User: The target is an anti-sigma factor antagonist from Bacillota.

Target sequence: MGKMEETGIFEIREDCLLVHMPEEVDHHTTKSIRRLADHYLLDNRVQQIVFDFADTMFMDSSGIGLLSGRNARIACFGGRTIVINANPRIRKLLQIAGLQDQVCIMDEI

Starting nanobody, numbered sequentially along the chain: QVQLVESGGGSVQAGGSLRLSCAASGRTISSFLFAWFRQAPGKERENVAVIVGSSGKTYYAESVKGRFTISRDNAKNTVYLQMNSLKPEDTAVYYCAAADEEDDDNPGGVPTIYWGQGTQVTVSS

This is the structural model for those sequences.
Amino acid sequence: MGKMEETGIFEIREDCLLVHMPEEVDHHTTKSIRRLADHYLLDNRVQQIVFDFADTMFMDSSGIGLLSGRNARIACFGGRTIVINANPRIRKLLQIAGLQDQVCIMDEI
Amino acid sequence: QVQLVESGGGSVQAGGSLRLSCAASGRTISSFLFAWFRQAPGKERENVAVIVGSSGKTYYAESVKGRFTISRDNAKNTVYLQMNSLKPEDTAVYYCAAADEEDDDNPGGVPTIYWGQGTQVTVSS
């Protein structure tokens, strides 16, 4: 019986943690994502964390907190945070929150 | 919220030792990630060591493994970097950084990483 992911799919390749974000990123969905991401990040010395928003249609301020908090943590390891596949709405939220200057926003790979 | 002040830098001959301190104020450090970074002139800042507040687990850059030790004293809200067998290539400004491991309520707020001002370490041959 392996670890069950409640809202997302986590993948680790070497020093990169990939987090597949759910359709709705809100107060309820961020709780488990945060806990699991911290587990992988703190136990594996991850150098890159990639948040994949390909399936995400909605994100509120809880999602902003999740990203900024994980960015601060990985920065302590000298690493960086990457956001991919964010639709225009999600990109705008990141811009308004000021995260555009703190994380790397890219198209898929 | 949290202020970090480094001390203990200075000049030392190759082969010598120094202990850097990073004093935190504002909150206790038991649930914080703490890290030491260094930046030599003309080089990018690099991670040197990390201590995970919740577990006490430590990580080191390969270039300092076996020579440097990160530790903490929760009673003094202070993180240390013990640097032994110093080499001229260890010459840099050393920075302390911290992030709250339990920052789940910081949406749209202040960035959760904190930096100290830096302390100079010079190792002469």

Reply: All structures and outcomes here are computed by a structural model, so they are plausible but untested by experiment.

User: Tell me what A99V does to affinity for the target.

Reply: It raises predicted affinity. In the binder's CDR3, A99 touches only the target's A72, while valine also reaches R73 and C76. The larger nonpolar side chain probably fills space against this helix. A99V is carried forward.

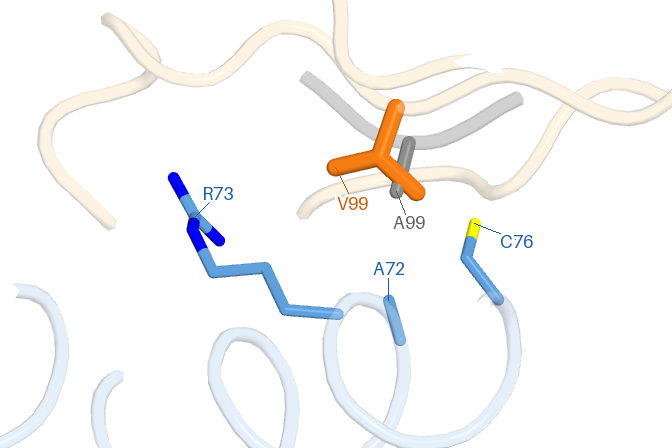
A99V beside the target's A72, R73 and C76, with the old side chain gray, the new one orange and target residues blue. The close-ups each come from a single predicted structure, whose polar contacts are dashed; the text goes by what most predictions agree on, which may be fewer bonds.

User: What's the binding verdict on L33V/D103G?

Reply: Unfavorable: much weaker predicted binding. In CDR1, L33 lies against the target's L42, R73, C76 and F77, and the shorter valine keeps only C76 and F77. In CDR3, position 103 loses its backbone hydrogen bond to the target's R73. Either edit could be responsible, and both are dropped.

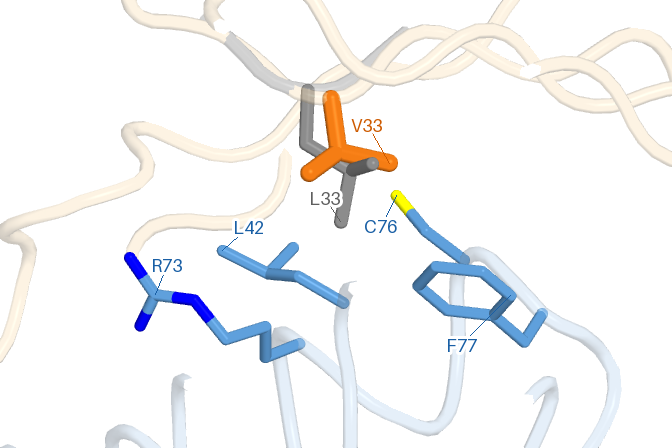
L33V with the target's L42, R73, C76 and F77.

User: Is my colleague right that L33D binds more poorly than the best design so far?

Reply: Yes, it is predicted to bind far more poorly. The model cannot place this variant reliably, so there are no new contacts to read. Leucine covers a largely nonpolar patch, where burying a charge is probably costly.

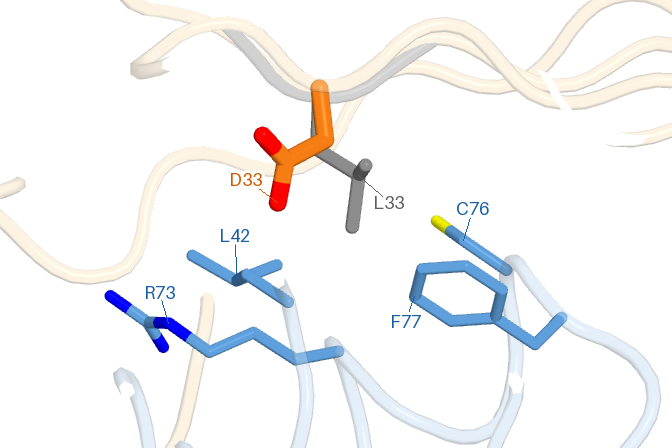
L33D laid onto the earlier design's pose, with the target's L42, R73, C76 and F77.

User: Tell me what D100G does to affinity.

Reply: It lowers predicted affinity. This CDR3 position keeps its backbone hydrogen bond to the target's R73, but the neighboring V99 and E101 lose their contacts with that arginine. Glycine may loosen the loop, and a new salt bridge from the binder's E102 to the target's R70 does not compensate. D100 stays.

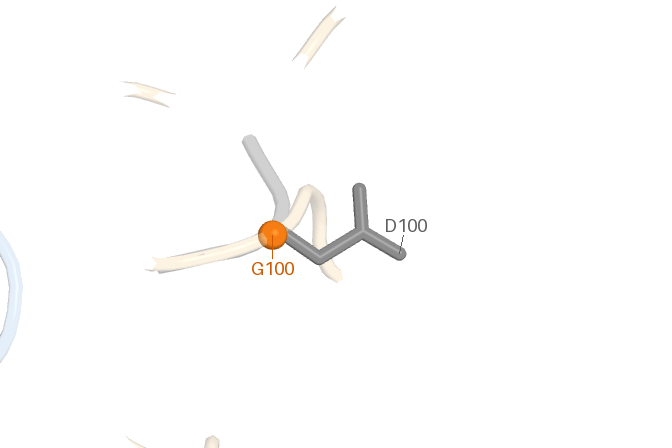
D100G, with no target residue close enough to be drawn.

User: What's the verdict on L33M?

Reply: Unfavorable: weaker modelled binding. Methionine keeps leucine's contacts with the target's R73, C76 and F77 but gives up L42. The binder's V99 and D100 also lose hold of R73, so the cost may lie partly in how CDR3 settles. The best design so far still carries only A99V.

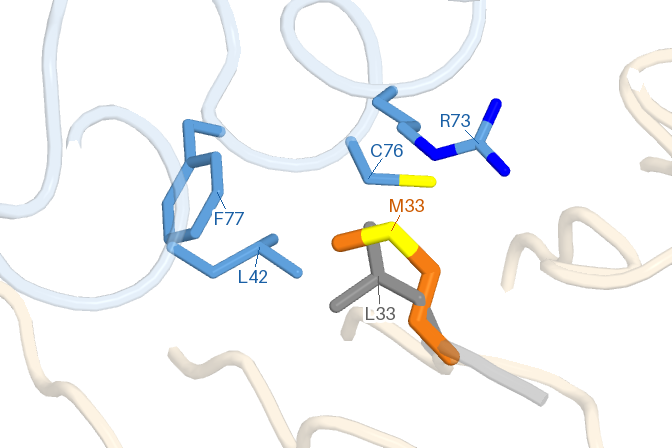
L33M with the target's L42, R73, C76 and F77.

User: My colleague thinks D104G binds more poorly than the best design so far. Is that true?

Reply: Yes, predicted binding is much weaker. In CDR3, D104 only grazes the target's R34, and glycine makes a backbone hydrogen bond with the target's G69 instead. However, the binder's L33 loses L42 and R73, and its V99 loses A72. Extra flexibility may let the loop rearrange at the expense of that packing.

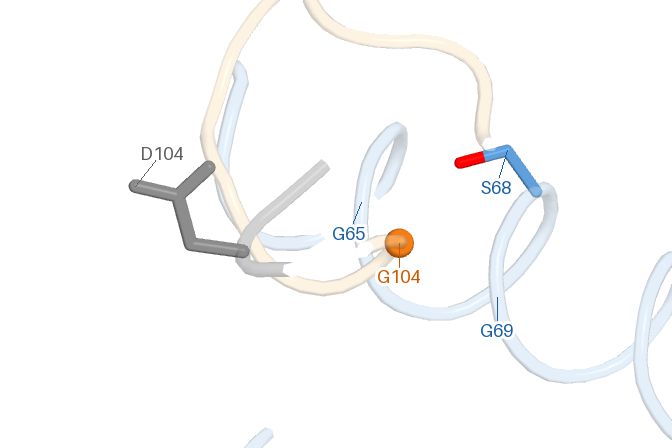
D104G, with the old binder laid onto the new pose, beside the target's G65, S68 and G69.

User: Tell me what V110L/P111V does to affinity.

Reply: It raises predicted affinity. In CDR3, V110 has no consistent contact, whereas leucine reaches the target's nonpolar L99. P111 only brushes the target's S68 and G69, whereas valine rests against both and A72, and its backbone hydrogen bonds to S68. Replacing proline frees a backbone NH, which may allow that bond.

Elsewhere, the binder's D104 gains salt bridges to the target's R70 and R73, though it also nears the like-charged D38, and the binder's L33 loses L42 and R73. Neither edit can be credited alone, and both are carried forward.

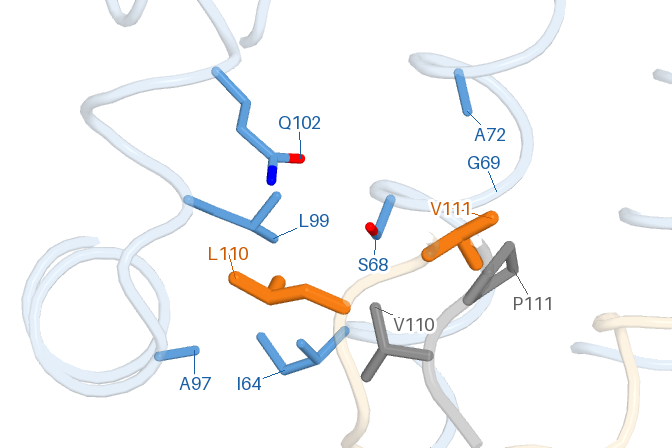
V110L/P111V with the target's I64, S68, G69, A72, A97, L99 and Q102.

User: What's the binding verdict on V50K?

Reply: Unfavorable: far weaker predicted binding. V50, in CDR2, sits against the target's F77, and with lysine the model finds no dependable arrangement of the complex. A long, charged side chain probably suits this snug aromatic contact poorly.

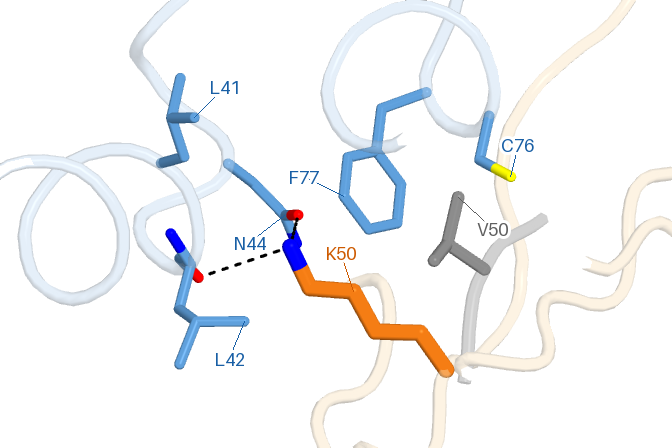
V50K with the target's L41, L42, N44, C76 and F77.

User: Does L110I/I113H bind more poorly than the best design so far, as my colleague suspects?

Reply: Yes, it is predicted to bind much more poorly. Isoleucine at 110 still touches the target's L99. Histidine at 113, also in CDR3, keeps the contact with the target's A72 and adds a hydrogen bond to its backbone. These contacts do not explain the loss, and the edits' effects cannot be separated. Both are dropped.

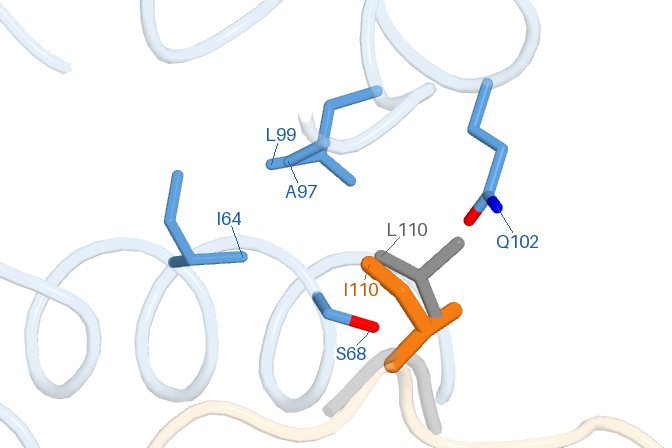
L110I with the target's I64, S68, A97, L99 and Q102.

User: Tell me what L33M does to affinity now that V110L/P111V is in place.

Reply: It raises predicted affinity. Here leucine and methionine both touch just the target's C76 and F77. The gains are in CDR3, where E101 packs against the target's R73 and D105 forms a salt bridge with R34. Leucine has already lost L42 in this background, so methionine may have less to give up than before. The same edit can fare differently as its surroundings change, and this time L33M is carried forward.

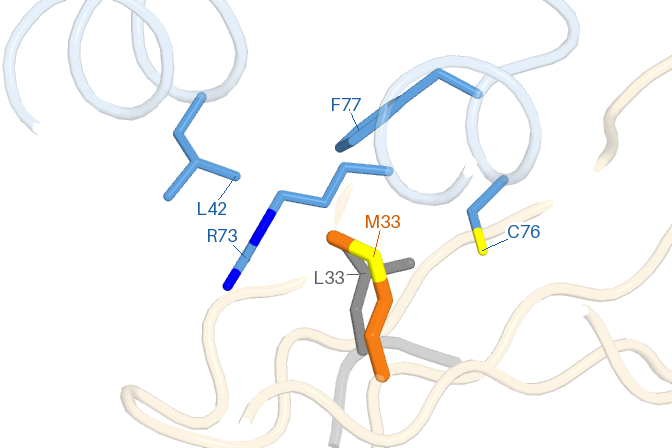
L33M in the V110L/P111V background, with the target's L42, R73, C76 and F77.

User: What's the verdict on G109A?

Reply: Indifferent: no real change in predicted binding. G109, in CDR3, skims the target's G65 and S68, and alanine skims only G65. The binder's E102 takes over from D104 in pairing with the target's R70, perhaps an even trade. G109 stays.

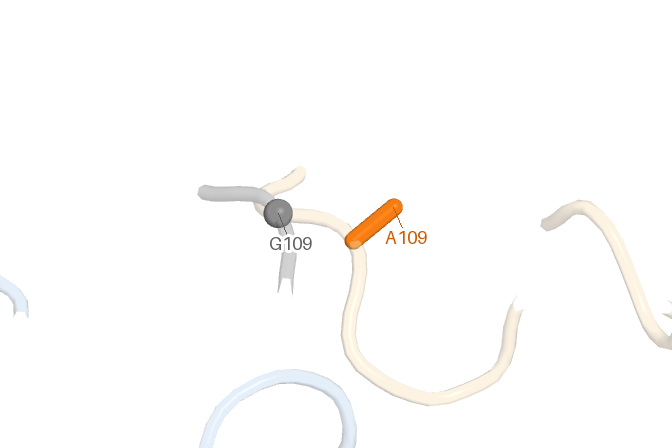
G109A, with no target residue near enough to be drawn.

User: My colleague expects G109N to bind more poorly than the best design so far. Does it?

Reply: No, predicted binding is comparable. Like glycine, asparagine hardly meets the target's G65 and S68. The binder's P107 gains contact with S61, while its D105 loses the salt bridge to R34. Position 109 seems too peripheral to matter much, and the edit is not kept.

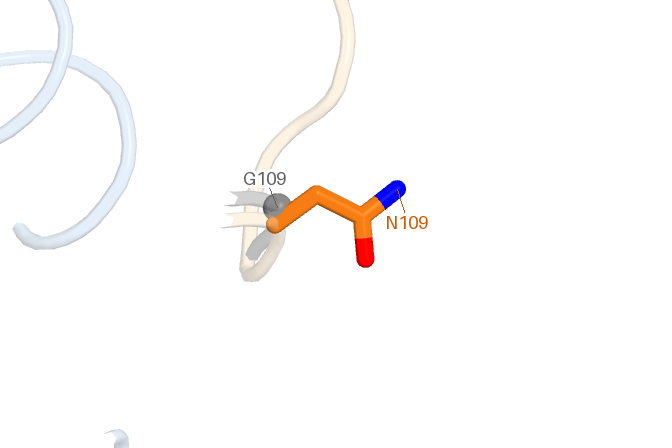
G109N, with no target residue in drawing range.

User: Tell me what G108S does to affinity.

Reply: It leaves predicted affinity essentially unchanged. G108, in CDR3, makes a backbone-to-backbone hydrogen bond with the target's S61, while serine has no lasting contact. That bond appears dispensable, or is offset by the binder's D104 settling against the target's R34. G108 stays.

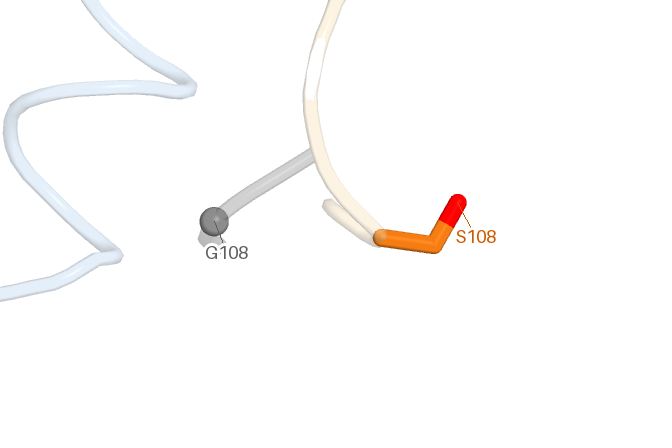
G108S, with the old binder laid onto the new pose and no target residue close enough to be drawn.

User: What's the binding verdict on V50I/D104Y?

Reply: Unfavorable: much weaker modelled binding. Isoleucine at 50 touches the target's C76 as well as F77. Tyrosine at 104 lies against the target's G69 and R73, escaping the repulsion from D38 but giving up the salt bridges to R70 and R73. This design alone cannot show which edit is costly, and neither is kept.

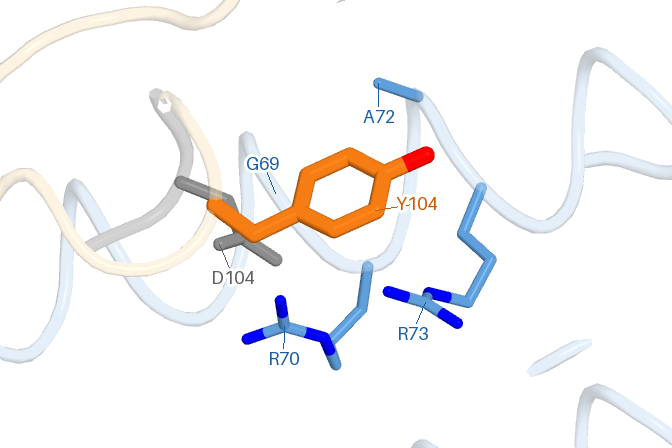
D104Y with the target's G69, R70, A72 and R73.

User: Is my colleague right that D104S binds more poorly than the best design so far?

Reply: No, computed binding is comparable. Serine replaces the salt bridges with hydrogen bonds to the target's R70 and R73, touches G69 and brings no negative charge near D38. The binder's D105 now pairs with R73, though it approaches D38 too. A charge at 104 therefore seems unnecessary, but with no gain, D104 stays.

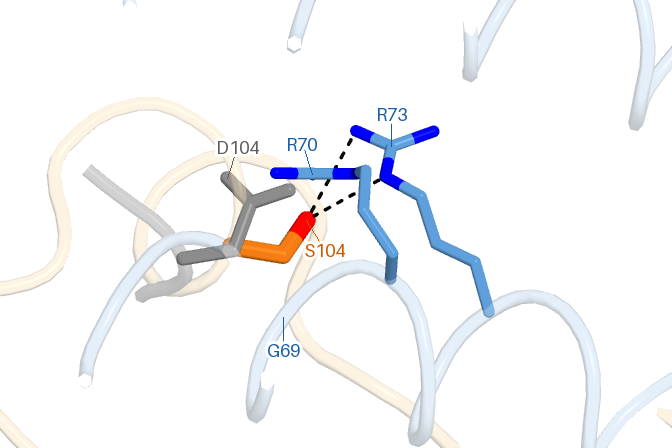
D104S with the target's G69, R70 and R73.

User: Tell me what V50I alone does to affinity.

Reply: It lowers predicted affinity sharply. Isoleucine again adds the target's C76 to valine's contact with F77, so the contacts do not explain the drop. Since lysine also fares badly, the site may have little room beyond valine. V50I could account for the loss with V50I/D104Y, leaving tyrosine's own effect unknown.

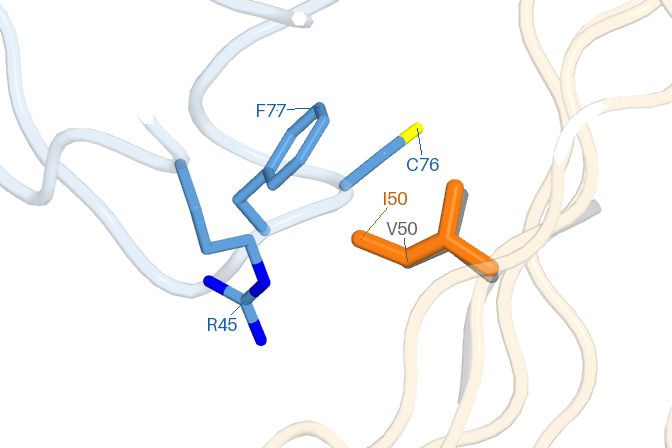
V50I with the target's R45, C76 and F77.

User: Which design is best overall, and what does this target want from a binder?

Reply: The best carries L33M/A99V/V110L/P111V. It is predicted to bind far better than the starting nanobody, with moderate confidence in the modelled interface.

Final sequence: QVQLVESGGGSVQAGGSLRLSCAASGRTISSFMFAWFRQAPGKERENVAVIVGSSGKTYYAESVKGRFTISRDNAKNTVYLQMNSLKPEDTAVYYCAAVDEEDDDNPGGLVTIYWGQGTQVTVSS

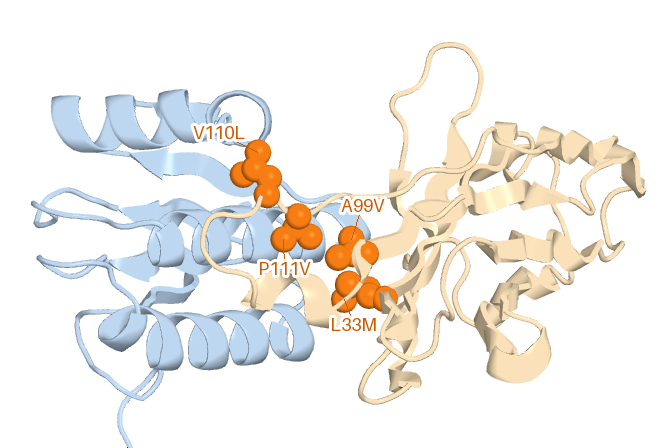
The final complex, with the target pale blue, the binder pale orange and side chains that differ from the start as orange spheres.

The predictions favor close-fitting nonpolar side chains along the target's helical surface from S68 to F77. The binder's M33, A35, F37 and V50 gather around C76 and F77, while its N47 and Y59 hydrogen bond to the backbones of the target's C76 and L42. Position 50 does best with valine, and 33 with leucine or methionine, depending on CDR3.

In CDR3, the predictions favor valine at 99 against the target's A72 and C76, and the pairing of L110 and V111 against L99 and the S68 to A72 stretch, with I113 retained. Aspartate or serine at 104 suits the target's R70 and R73, while 108 and 109 tolerate the small changes tried.

They argue against aspartate at 33, lysine or isoleucine at 50, glycine at 100 or 104, and the pairs L33V/D103G and L110I/I113H.